# Reading a minibinder's interface with a NIPSNAP protein

The target is a NIPSNAP protein from Propionibacteriales.

Target sequence: MFFRCDRYVVVDGKADAFTAFFTRHVLPVREKYGARLVGRWQTEDEVEVLVIWAYESRQAAEEADRLVEQDPATAEARAFLERYLEPICVEQAQLPLYSTVPLGQTALRGLAFR

Starting minibinder: MKYLEESLLTLVDEKGEPFVIESVFFIVDGKEYLIRAKLYWKGKTYKGIDLDPNSPAYKIFRELRKQ

Here is the predicted structure of the unmutated complex.
């Protein structure tokens, strides 16, 4: 199991726009290629957002990234952002994460939002 | 039967900094409903934002709190 955190710094006042964009344009294409959403969290001021994904392996994550980039939905998402001419994020980073213990299904149950 | 269950998961970044993920479930007749999610990293507290207001779990929790 490979975990990765995507960290976003959102433009102040744009948290709802980020959530709408993420939900409509990011999540579906990531899930299409084998990403599992562990969760999404934000600071109280809504400026910093963390998204954690799980993949079968690091190699699966790398292949998923390649396929997502090639998917027409990704080009559509970019076109959507350009049409509004407003930035939603000022900063973005990716952080590989490692489990300190072997994960069972009970531990993964605590990771999933339903 | 109705009760709360907590789950804690720790992941670490490449620098060894922990991401501590706390989840609280409401258990109703063997079904699990996520009602609170928090993440702790670098001394900050992050609140879960994928508690979909239209999810069955969130709707059930809201109805139970109104009683």
């Amino acid at each position: 199991m490979f975990f990765r955190c995507d960290r976003y710094v959102v433009v102040d006042g744009k948290a709802d726009a980020f959530t709408a964009f993420f939900t409509r344009h990011v999540l579906p294409v990531r899930e299409k290629y084998g990403a599992r959403l562990v969760g999404r969290w934000q600071t109280e001021d809504e400026v910093e957002v963390l998204v954690i994904w799980a993949y079968e392996s690091r190699q699966a994550a790398e292949e998923a990234d390649r396929l997502v980039e090639q998917d027409p939905a990704t080009a559509e998402a970019r076109a959507f952002l350009e049409r509004y001419l407003e930035p939603i994020c000022v900063e973005q980073a990716q952080l590989p994460l490692y489990s300190t213990v072997p994960l069972g299904q009970t531990a993964l149950r605590g990771l999933a939002f339903r | 039967m109705k009760y709360l269950e907590e789950s804690l998961l720790t992941l670490v970044d490449e620098k060894g900094e922990p991401f501590v993920i706390e989840s609280v479930f409401f258990i109703v007749d063997g079904k699990e409903y996520l009602i609170r999610a928090k993440l702790y990293w670098k001394g900050k507290t992050y609140k879960g934002i994928d508690l979909d207001p239209n999810s069955p779990a969130y709707k059930i929790f809201r109805e139970l709190r109104k009683q």

All structures and effects described here are computed, not measured in experiments.

## I21->F

What happens when an isoleucine in the binder's second strand becomes aromatic? I21->F is predicted to leave binding about the same. The isoleucine rests against target W41, and phenylalanine keeps that contact while also reaching target I52. Elsewhere the binder gains hydrogen bonds to target T100 but loses packing against G110 and F113, so gains and losses may cancel. The starting design remains the current lead.

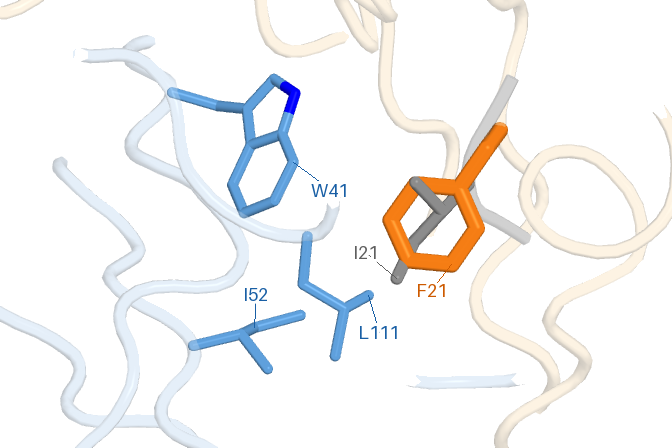
I21->F beside target W41, I52 and L111, with the old side chain in gray, the new one in orange and target residues in blue. Dashes in these pictures mark polar contacts in a single prediction; a bond that most other predictions lack is treated as absent in the text.

## D13->N

Does removing a negative charge from the first strand matter? With D13->N, predicted binding hardly moves. Aspartate and the similarly shaped asparagine both only graze target P96, L97 and Y98, which suggests that the charge contributes little. The substitution is not kept.

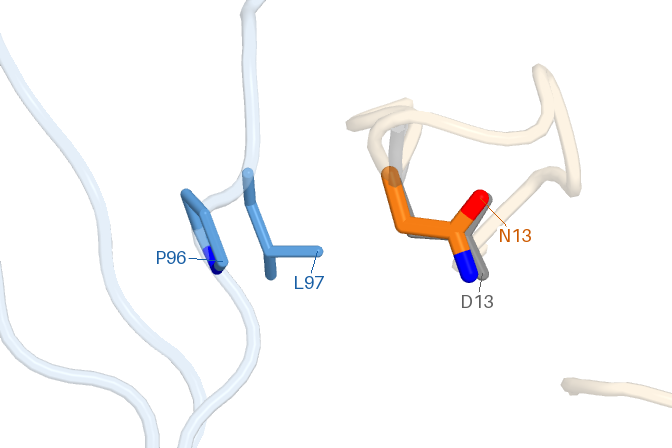
D13->N near target P96 and L97.

## K47->F

Can a phenyl ring stand in for a lysine in the fourth strand? K47->F makes no appreciable difference to predicted binding. The salt bridge to target E44 disappears, while the main-chain hydrogen bond with target Q42 survives. Binder R36 also picks up contacts with target V38, and packing against target G110 and F113 is lost. The current lead stays.

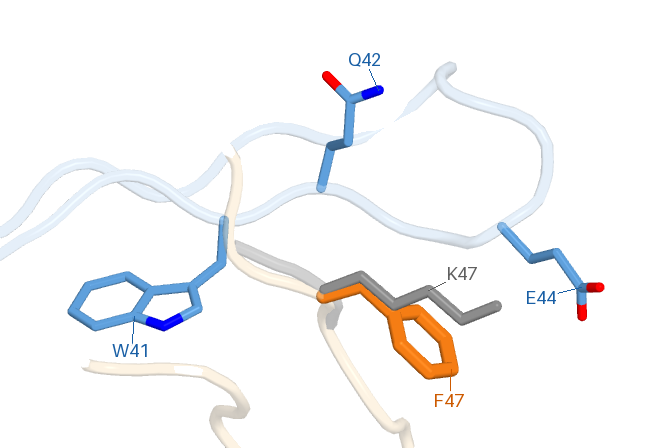
K47->F with target W41, Q42 and E44.

## A57->T

What does a branched, polar side chain do in the binder's helix? A57->T is predicted to be neutral for binding. Alanine only brushes target R114, and threonine finds no lasting partner, so this position seems peripheral. The mutant is set aside.

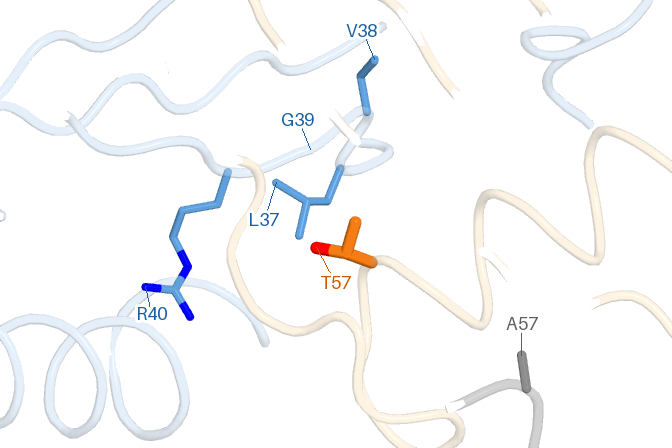
A57->T, with the old binder overlaid on the new pose, and target L37, V38, G39 and R40.

## K47->A

What if the fourth-strand lysine is cut back to a methyl group? Binding is expected to stay about level with K47->A. Again the salt bridge to target E44 goes and the backbone bond to target Q42 remains. Together with the phenylalanine mutant, this suggests that the salt bridge is dispensable in the starting design, which is still the current lead.

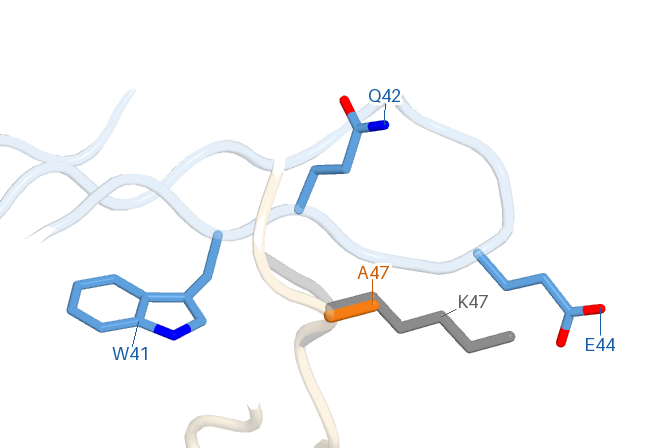
K47->A alongside target W41, Q42 and E44.

## A37->D

How does the third strand respond to an acid in place of alanine? A37->D is predicted to improve binding, and this mutant becomes the current lead. Alanine lies against target F113, whereas aspartate leaves it and only skims target W41.

The new contacts appear in the first strand: binder E5 hydrogen-bonds to target T106, binder S7 settles against the same threonine, and binder L9 meets target A107. Meanwhile, binder F25 and L34 lose contact with target G110 and F113, respectively. The benefit may therefore come from a different fit against the target's C-terminal stretch, more than from any bond the aspartate makes.

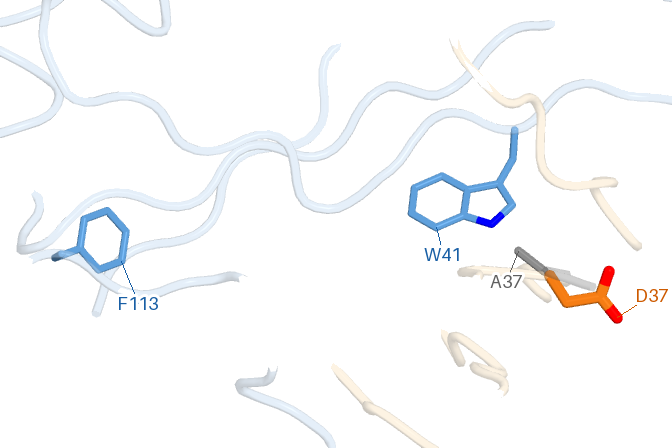
A37->D with target W41 and F113.

## Y46->F

Does the tyrosine in the fourth strand need its hydroxyl? Y46->F leaves modelled binding essentially unchanged. The hydrogen bond to target E48 is lost, but the ring still nestles among target W41, Q42, T43, E48 and L50. Ring packing thus appears to matter more than the polar tip. The current lead keeps its tyrosine.

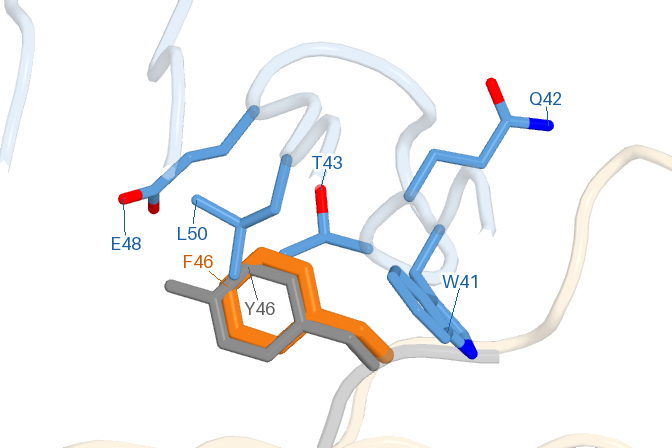
Y46->F among target W41, Q42, T43, E48 and L50.

## K38->D

What follows from reversing the charge next to the new aspartate? K38->D is predicted neither to improve nor to impair binding. Either residue at this third-strand position makes only glancing contact with target W41. Binder D37 gains a backbone hydrogen bond with that tryptophan, while the first strand sheds some packing. The substitution is not carried forward.

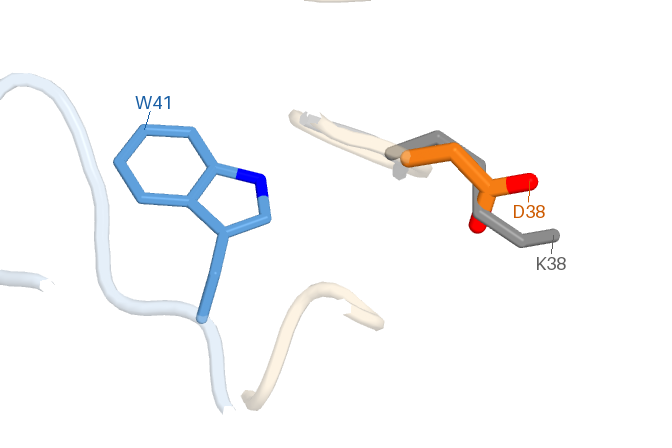
K38->D near target W41.

## I49->E

How does a glutamate fare in place of isoleucine in the loop after the fourth strand? I49->E is predicted to improve binding, and it joins A37->D in the current lead.

Isoleucine lies along target R40, W41 and Q42 and shares a backbone hydrogen bond with R40, whereas glutamate only brushes R40 and Q42. Binder L11 trades target Y98 for I52, and binder L51 loses target L27. An acid near the target's arginine could be electrostatically favorable, but no salt bridge appears, and the contacts do not really explain the gain.

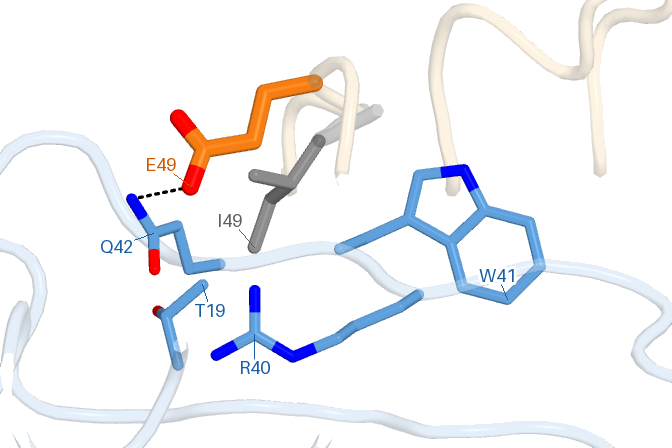
I49->E with target T19, R40, W41 and Q42.

## D13->L

What if the first-strand aspartate becomes hydrophobic? D13->L is predicted to impair binding severely and is dropped. Where aspartate only grazes the surface, leucine presses against target L95 and L97. However, neighboring binder E14 loses target P96 and Y98, and binder R36 loses its packing with target V38. Since asparagine is tolerated in the starting design, the likelier problem is leucine's bulk or greasiness disturbing other contacts, not the missing charge.

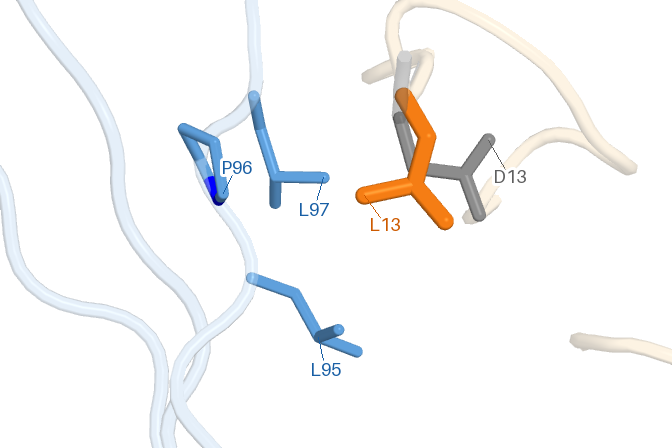
D13->L beside target L95, P96 and L97.

## R36->E

What comes of turning the third-strand arginine into an acid? R36->E greatly impairs predicted binding. Arginine hydrogen-bonds to the backbone of target V38, A107 and R109, lies against V38 and W41, and makes a backbone hydrogen bond with W41. Glutamate holds no stable contact with the target.

Arginine's long side chain can donate hydrogen bonds to backbone carbonyls, which a carboxylate cannot do. It probably acts as an anchor between separate stretches of the target, and the current lead retains it.

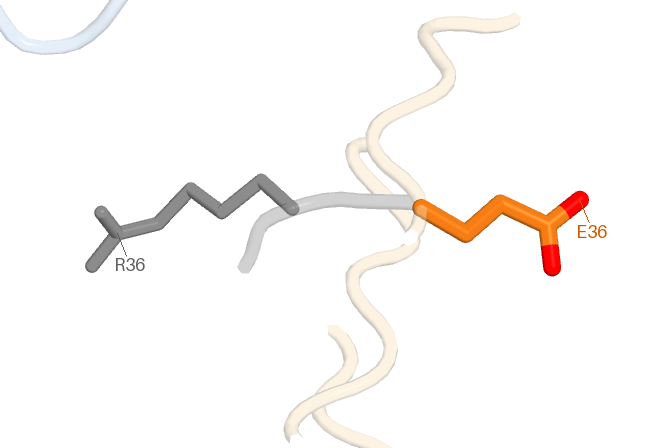
R36->E, with the old binder overlaid on the new pose and no target residue close enough to be drawn.

## E5->R

And the opposite swap, from acid to arginine, in the first strand? E5->R is predicted to impair binding. Glutamate forms a salt bridge with target R109, while the new arginine has no steady partner and may be repelled by that positive charge. Binder E49 gains a backbone bond to target R40, apparently too little to compensate. The current lead is unchanged.

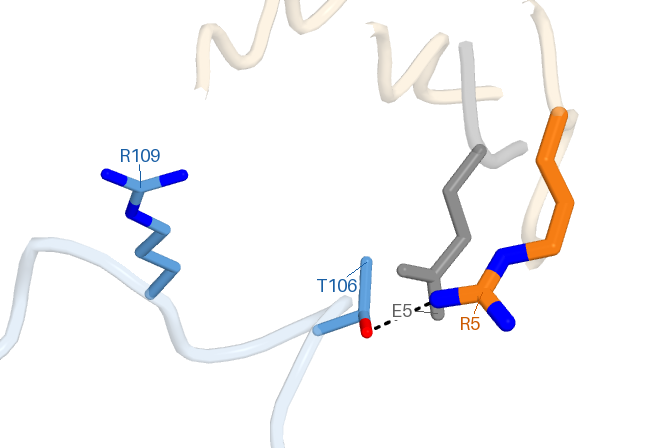
E5->R near target T106 and R109.

## K38->R

Does it matter which basic residue occupies binder position 38? K38->R is predicted to impair binding sharply, so lysine stays. Both residues have only a faint contact with target W41, and the visible changes lie elsewhere. Binder R36 loses its packing against target V38 and W41, along with its backbone bond to W41.

New contacts, including a salt bridge from binder E32 to target R109, do not make up for this. Aspartate is tolerated here in an earlier lead, so the cost plausibly reflects disturbance of R36 more than a need for lysine itself.

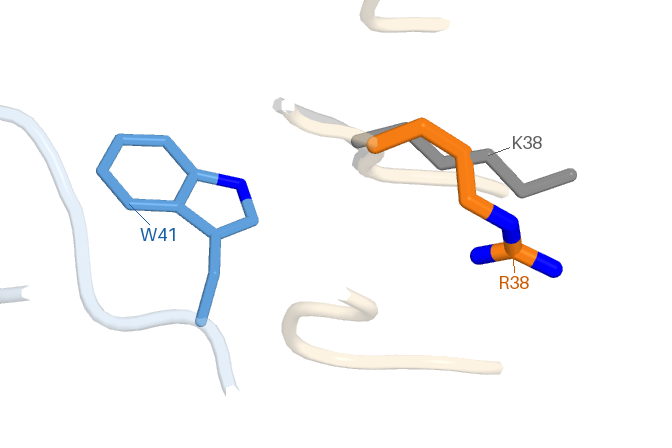
K38->R beside target W41.

## V12->M

What does a longer, flexible side chain do in place of the first-strand valine? V12->M has little effect on predicted binding. Valine touches target Y98 and T100 and pairs with the backbone of Y98. Methionine keeps the backbone bond and the T100 contact but gives up packing with Y98, while binder L9 gains target L103. The mutant is not adopted.

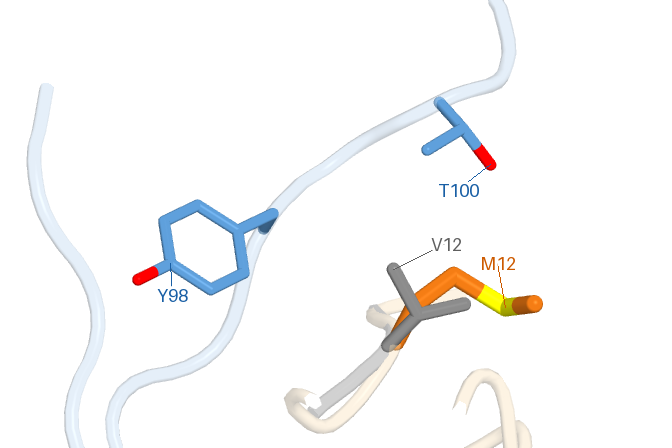
V12->M with target Y98 and T100.

## V12->S

Would a small polar residue behave differently there? V12->S is also expected to bind about as well as the current lead, which stays as it is. Serine loses the packing against target Y98 and T100 but preserves the backbone hydrogen bond to Y98. Valine, methionine and serine all share that bond, suggesting that this position works mainly through its main chain.

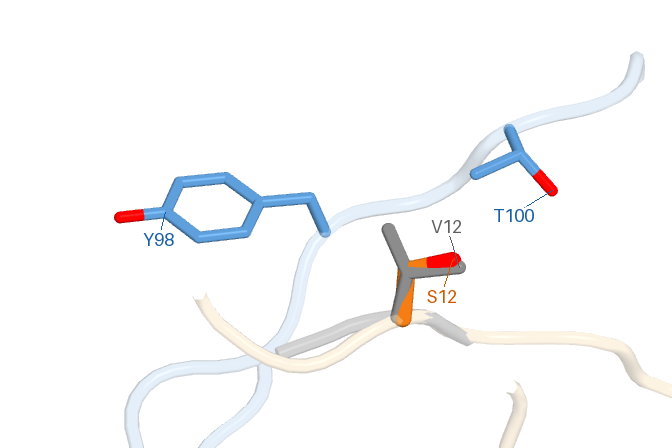
V12->S next to target Y98 and T100.

## K47->L

How does leucine do in place of the lysine at binder position 47? K47->L is predicted to impair binding substantially and is discarded. The backbone bond to target Q42 persists, but the binder shifts on the target. Binder R36 again loses its packing with target V38 and W41 and its backbone bond to W41, while binder D37 gains contacts with that tryptophan.

Phenylalanine and alanine are neutral here in the starting design, so neither lost charge nor added hydrophobicity is a sufficient explanation. The two substitutions adopted since then may make the pose more sensitive, though the local contacts do not show why.

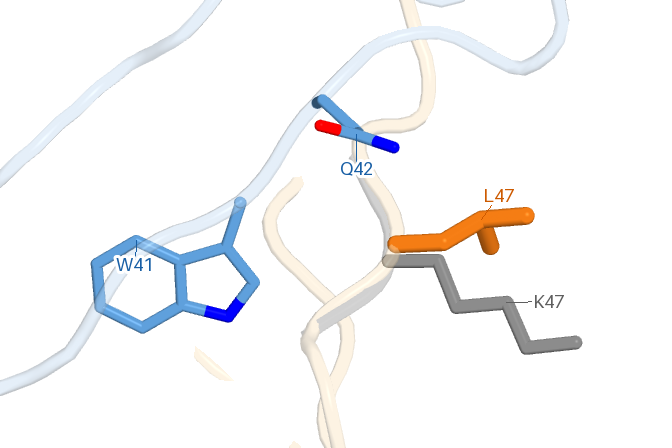
K47->L beside target W41 and Q42.

## The resulting design

The best design overall carries A37->D and I49->E, which together are predicted to improve binding greatly over the start.

Final sequence: MKYLEESLLTLVDEKGEPFVIESVFFIVDGKEYLIRDKLYWKGKTYKGEDLDPNSPAYKIFRELRKQ

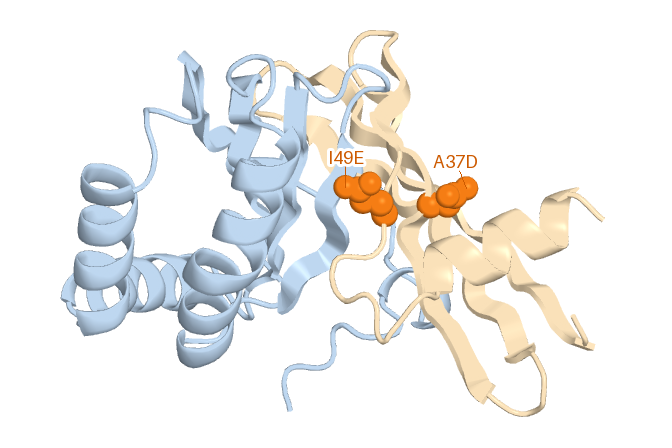
The whole final complex, with the target in pale blue, the binder in pale orange and the side chains from A37->D and I49->E as orange spheres.

## What this target wants from a binder

The predictions favor an arginine at binder position 36, bonding to the backbone of target V38, A107 and R109 and lying against target W41. They also favor an acid at position 5, opposite target R109. Aspartate at 37 and glutamate at 49 are preferred over the original nonpolar residues, although their benefit seems indirect.

In the models, binder positions 12 and 47 form backbone bonds with target Y98 and Q42. Position 12 accepts varied side chains, while 47 is safest as lysine in the final design. At 46, either tyrosine or phenylalanine covers the patch around target W41 and L50. Binder L11, F19, I21, L39 and W41 supply hydrophobic packing across the target's strands, but of these only I21 is varied, and it tolerates phenylalanine.

The predictions disfavor charge reversal at binder positions 5 and 36, leucine at 13 or 47, and arginine at 38. Every large predicted loss coincides with binder R36 losing contacts, so even a conservative substitution elsewhere is worth checking for its effect on that arginine.